# Substitutions in a minibinder against a Paenibacillus DNA-packaging protein

The surface that the binder covers on this Paenibacillus DNA-packaging protein is mostly helical, with hydrophobic side chains lying among charged and polar ones. The binder is an 84-residue chain with two helices joined by a loop. All structures and effects on binding described here were computed, and none was measured in a laboratory.

Target sequence: MPLEDEVLDLIKQRMGLQEPVLDGLIKSYMDEIRQRILNYTRQQVVPTGLKYTWMNMTLDLLKVREYNRPEVAALLGAEAVEVKIGDTSVKLGASPSFTADVIVTGYAADLRRYRRMGWQG

Starting binder: QRRRRRRRLEREARRAFKKFYLAMLQAEAGGADVSSAYSRFKKLADKFLDAFERGDDKEAQKILAKLKKELKKFKAELKKKKAA

The predicted pose of the binder on its target:
Amino acid sequence: MPLEDEVLDLIKQRMGLQEPVLDGLIKSYMDEIRQRILNYTRQQVVPTGLKYTWMNMTLDLLKVREYNRPEVAALLGAEAVEVKIGDTSVKLGASPSFTADVIVTGYAADLRRYRRMGWQG
Amino acid sequence: QRRRRRRRLEREARRAFKKFYLAMLQAEAGGADVSSAYSRFKKLADKFLDAFERGDDKEAQKILAKLKKELKKFKAELKKKKAA
């Protein structure tokens, strides 16, 4: 089973989802995180040892960008304090790349272990 | 043992990094400009990892303490704006 499919399944388990209704949205965020992981580690594919790291980074992105969805609100209630910072229903023009970049920095301790040195490693 | 101390330091750093970036992302979602806080966070996170990877655990611990202080300052700044 491809690692991407495993990560999608893990994310859906954490969200309590069984139907494919959000698969496209989740895969889009997984791809944004995948690109950052590959750029940071200089790998051609996400190493299997980063399976849960990839899942957690994507869940964090979902919590920030999709907090108004009922499926994501359940995650916030289970793991974090309720969202009360201003009017959180208003999304700012912040680029997805900024959000993903700051999450990458937060997981740098995990990602550096798989970093290849130089051009190809 | 030194190996045990280094694993604990790494765990503390991961927790602090996550706390800081979640605070910044939540603040940005609420309309705050977090560019300055992100620049400080990124600088300190990179410095911590550089020191940790070269085995300078004392310097890494100093930098982690600075990062935790910056997180407290950032949260305090957010409270002042929210209370206005």

The starting design, which served as the initial lead, had no reliably predicted position on the target.

## Step 1: R14I + E28L + Y38T

Binder residues R14 and E28 lay in the first helix and Y38 in the second, all without known partners. Relative to the current lead, the variant was predicted to bind worse. It remained unplaced, so no contact could explain the loss.

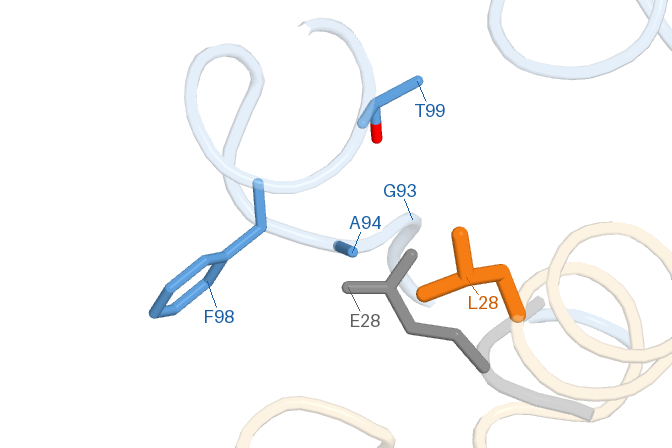
E28L near target F98 and T99, with the old side chain gray, the new one orange and target residues blue. Only one of the repeated predictions is pictured each time, with dashes for its possible hydrogen bonds; a bond that most other predictions lack is treated as absent in the text.

## Step 2: L25N

This substitution put a polar amide in place of a first-helix leucine with no assigned contacts. The predicted effect was weaker binding. Lost hydrophobic surface may have mattered, but there was no dependable complex to check.

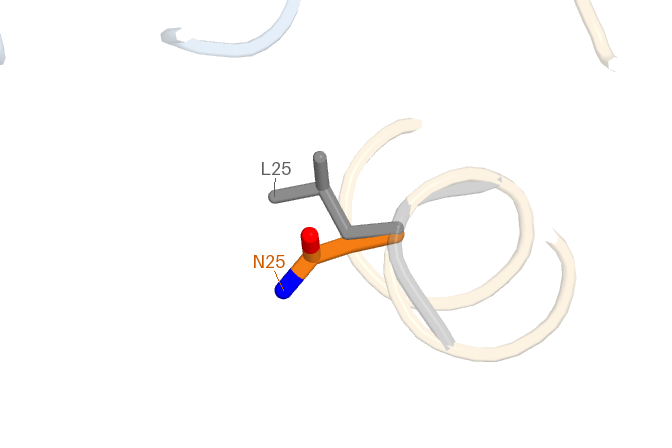
L25N, with no target residue close enough to be drawn.

## Step 3: E10Q + Y38N + F41L

Here the binder lost a charge in its first helix and two aromatic rings in its second, none with established contacts. Predicted binding afterwards was about the same. The variant also lacked a settled pose and was not kept.

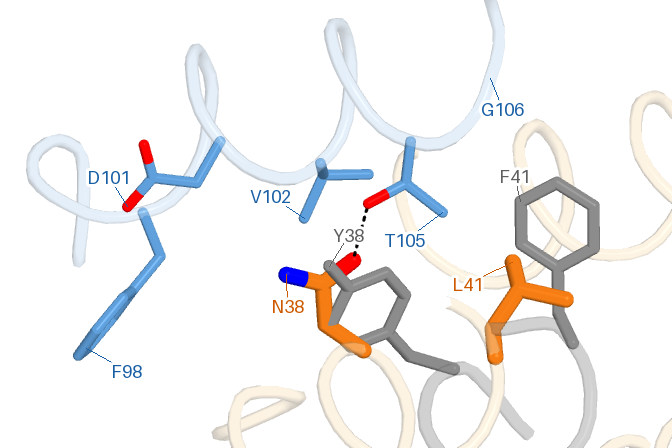
Y38N and F41L near target D101, V102, T105 and G106.

## Step 4: L49F

A second-helix leucine, its partners unknown, became a bulkier aromatic. Recognition of the target was expected to deteriorate. No trustworthy interface emerged to show why.

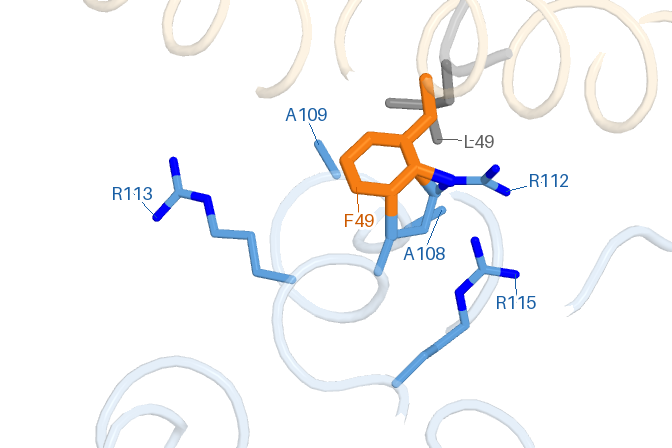
L49F near target A108, A109 and R112.

## Step 5: G30K

The binder's G30, at the end of the first helix and without defined contacts, gained a long, charged side chain. Carrying it, the binder was predicted to attach about as firmly as before. Its placement stayed uncertain, and the lead was unchanged.

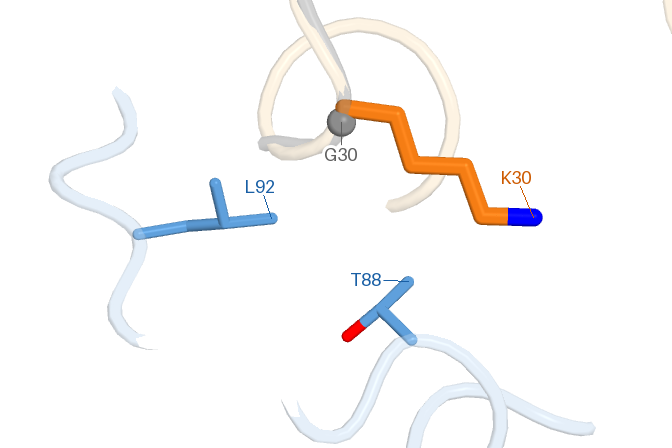
G30K near target T88 and L92.

## Step 6: E28R + G31Q + F41K

These substitutions added positive charge to both binder helices and replaced a loop glycine, all at positions with no known partners. The variant came out behind the current lead in the prediction. Without a credible pose, the cause stayed open.

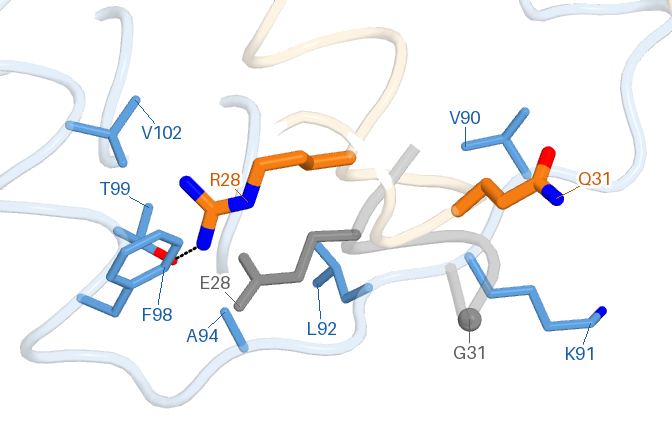
E28R and G31Q near target K91, L92, F98 and T99.

## Step 7: L25Q + K42R + L49F

Binder L25 became polar in the first helix, while K42 and L49 grew larger in the second; none had assignable contacts. Relative to the current lead, modelled binding was worse. The variant could not be placed, though the result agreed with the earlier losses for L25N and L49F alone.

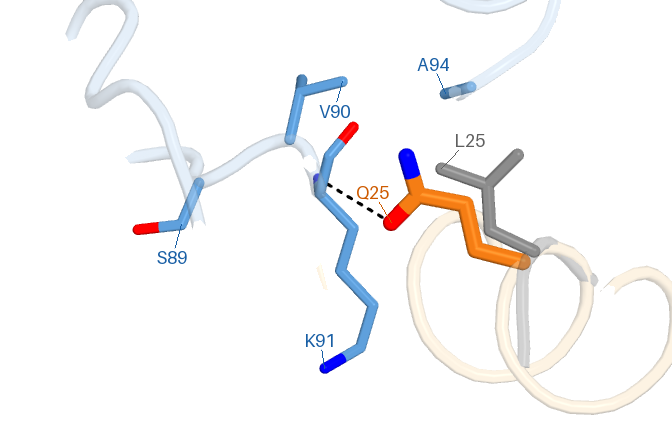
L25Q near target S89, V90, K91 and A94.

## Step 8: E10Q + Y21W + E28F

The first helix, whose contacts were still undefined, lost two acids and gained aromatic bulk. The expected effect was that binding weakened. Again no reliable pose explained it, and the starting design remained the lead.

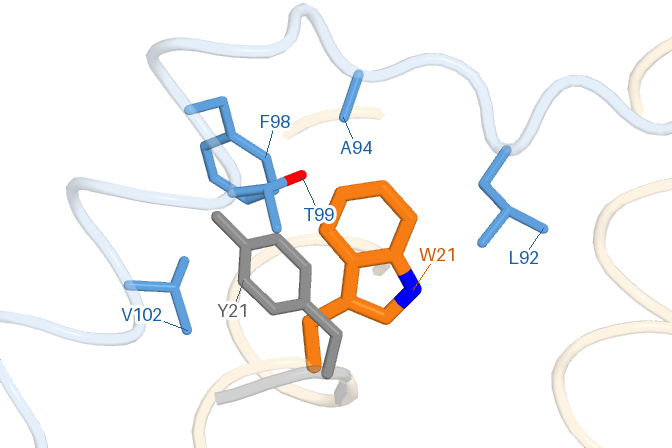
Y21W near target F98, T99 and V102.

## Step 9: R14M + A29I + S36P

Binder R14 and A29, in the first helix, became methionine and isoleucine, and S36, early in the second, became proline. None had known partners. Computed binding afterwards was stronger, and this variant became the current lead.

The binder now had a well-defined pose. Its M14 rested on target A109, and I29 lay against target K63 and L76, while P36 made no consistent contact. Nonpolar packing at two well-separated points may have anchored the first helix, and proline, often tolerated near a helix start, may have helped shape the binder. No variant separated these contributions.

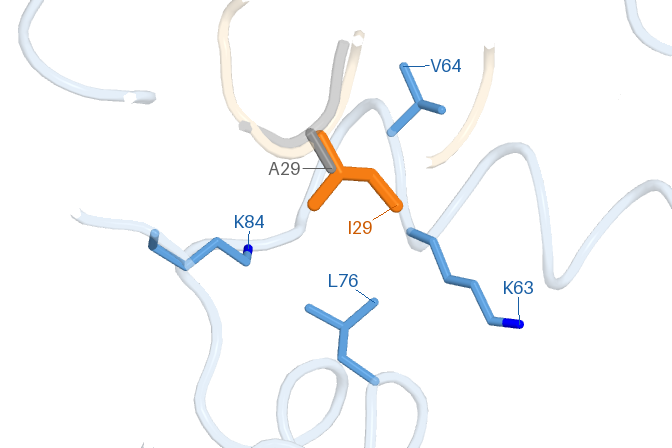
A29I near target K63, V64 and L76.

## Step 10: K18D + D33N + E53K

In the lead, first-helix K18 grazed target G106 and Y107, loop residue D33 brushed target S97, and second-helix E53 formed a salt bridge with target R112. With all three replaced, recognition was predicted to deteriorate sharply.

The defined pose disappeared. Putting lysine opposite R112 plausibly turned attraction into repulsion, although the other substitutions could have contributed.

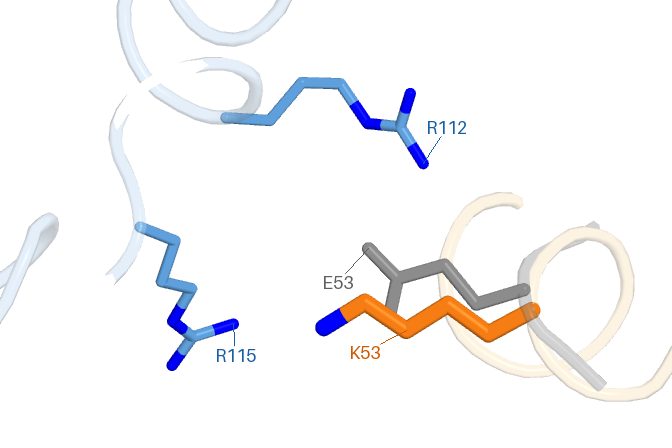
E53K near target R112 and R115.

## Step 11: Y21W

The binder's Y21, in the first helix, hydrogen-bonded to target D60 and packed against D60, F98, V102, I103, G106 and Y107. Carrying tryptophan there, the binder was expected to attach far less firmly.

It could no longer be placed with confidence. The larger ring probably did not fit this closely surrounded position.

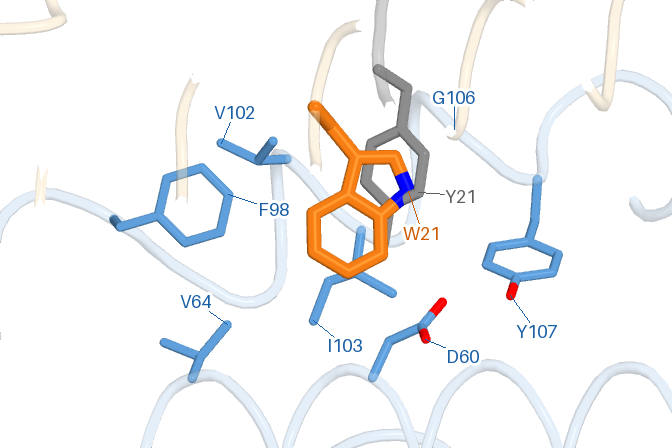
Y21W near target D60, F98, V102, I103 and Y107.

## Step 12: E28D + I29R + F41R

Binder E28 lay against target V64 and F98 and held K91 through a salt bridge and a backbone hydrogen bond. Its neighbor I29 touched target K63 and L76, and second-helix F41 rested on target T105. The triple variant came out far behind the current lead in the prediction.

No dependable pose survived. Aspartate may have been too short to reach the glutamate's partners, and the arginines brought charge to packing positions, one beside target K63. Any of these could have been responsible.

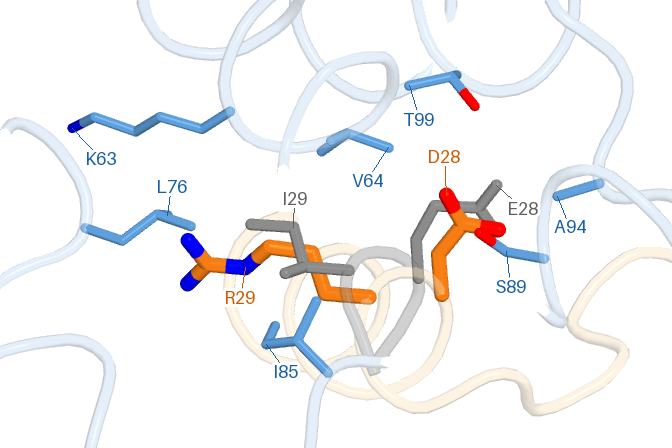
I29R and E28D near target K63, V64, L76 and T99.

## Step 13: A45F

The binder's A45, in the second helix, made only glancing contact with target T105. Relative to the current lead, the phenylalanine variant was predicted to bind much worse.

The pose became uncertain. That light contact apparently did not signal spare room, and the ring may have crowded either the target or the binder's own helices.

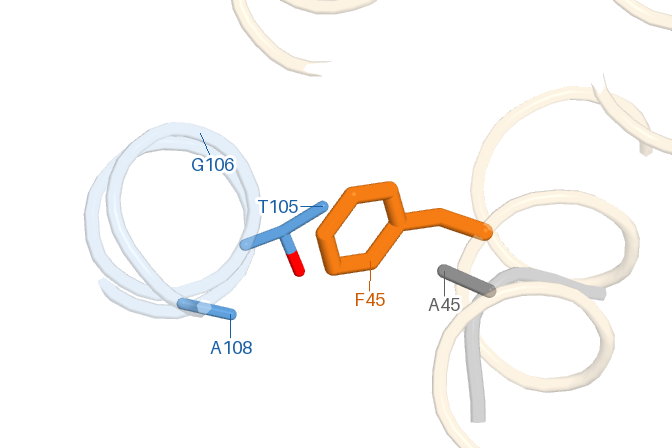
A45F near target T105, G106 and A108.

## Step 14: L25P

Binder L25 packed against target D60 and F98 from within the first helix. The predicted effect of proline was much weaker binding.

No reliable complex remained. Proline lacks the backbone NH needed inside a helix and may have distorted it. Since asparagine, and glutamine in combination, also fared poorly here, losing leucine's hydrophobic reach was a plausible common cause.

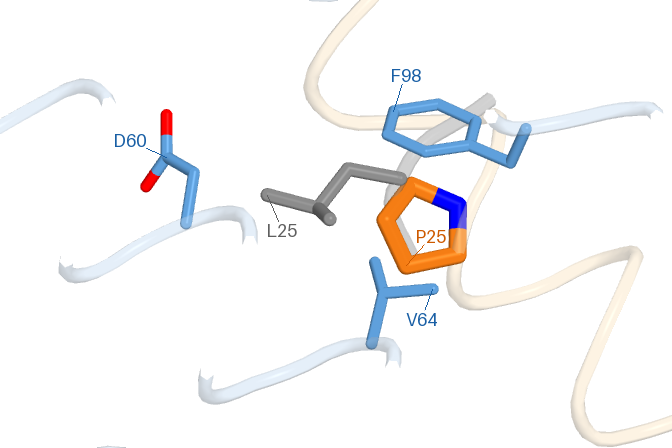
L25P near target D60, V64 and F98.

## Step 15: Y21A

This substitution cut binder Y21 back to a methyl group, removing the hydroxyl that bonded to target D60 and the ring that lay among F98, V102, I103, G106 and Y107. Predicted binding afterwards was far stronger, and the variant became the current lead.

A21 touched only target V102, but the whole binder shifted. Its E10 now packed against target R113, M14 against D110 and F17 against G106. In exchange, E10 gave up a salt bridge to target R112, and I29 left K63 and L76.

For all its contacts, the tyrosine may have been propping the helix away from a better seat. That reading also fitted tryptophan, which was larger still and lowered predicted binding.

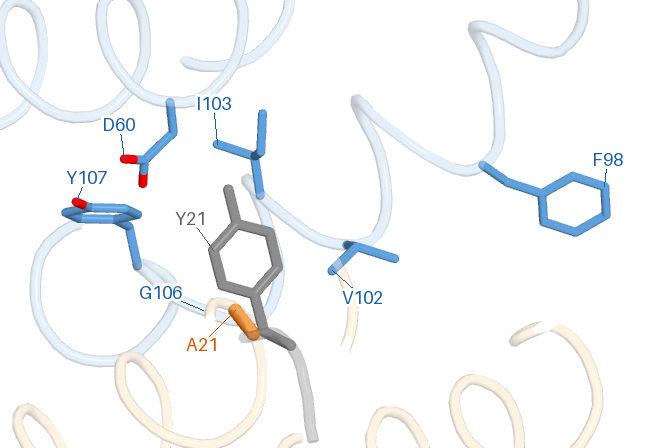
Y21A near target D60, F98, V102, I103 and Y107.

## Step 16: E28K + A32E + F41D

In the shifted pose, binder E28 packed against target L92 and hydrogen-bonded to T99. Loop residue A32 had no lasting contact, and F41 covered target T105 and G106. With these substitutions, recognition was expected to deteriorate greatly.

The pose was no longer dependable, and the variant was dropped. Lysine may have broken the bond to T99, and aspartate was probably a poor replacement for a packed ring, but neither was tried alone.

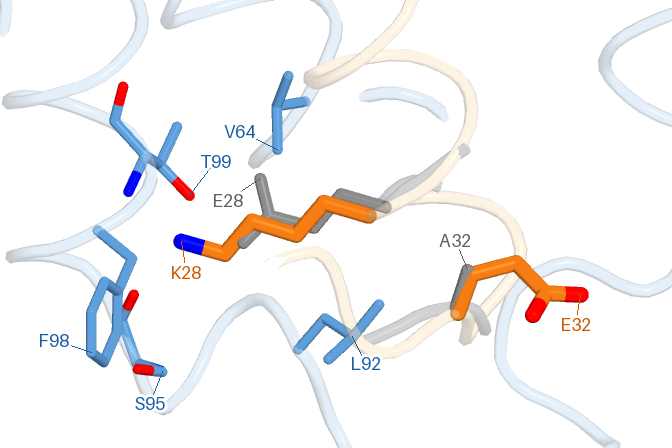
E28K and A32E near target V64, L92, F98 and T99.

## What the predictions favor on this target

The best design came from step 15 and carried R14M + Y21A + A29I + S36P. It had a confidently modelled interface and far better predicted binding than the start.

Final binder: QRRRRRRRLEREAMRAFKKFALAMLQAEIGGADVSPAYSRFKKLADKFLDAFERGDDKEAQKILAKLKKELKKFKAELKKKKAA

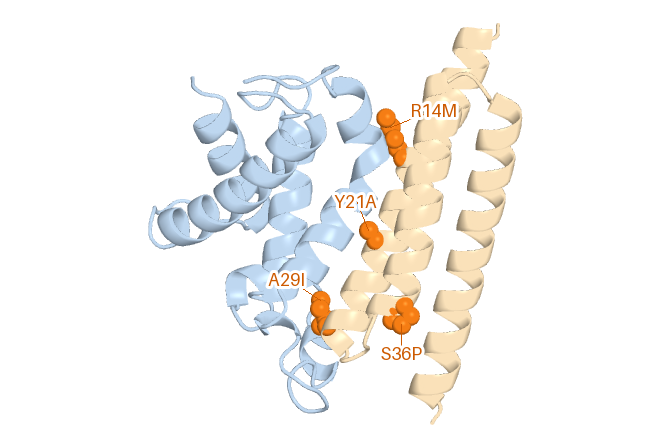
The final complex, with the target pale blue, the binder pale orange and side chains that differ from the start as orange spheres.

The predictions favored a nonpolar face on the binder's first helix, with a small residue at position 21. A21 and M24 met target V102, L25 met V64, V102 and I103, and I29 met V64. Further along the target, binder M14 and F17 covered A109, with F17 also on G106. From the second helix, Y38 packed on and hydrogen-bonded to target D101 and T105, F41 covered T105 and G106, and L49 lay against A108, A109 and R112.

Complementary polar groups bordered this packing. Binder E10 paired with target R113, D50 and E53 with R112, and K18 with D110, while E28 hydrogen-bonded to T99. Most of these preferences were read from the modelled interface and never isolated by a substitution.

The clearest things to avoid in the predictions were large aromatics at binder positions 21 and 45 and proline at 25. Asparagine at 25 and phenylalanine at 49 also cost predicted binding, though before any pose was defined. Charge at 29 or 41 and charge reversal at 18, 28 or 53 looked unfavorable, but only on the evidence of combined substitutions.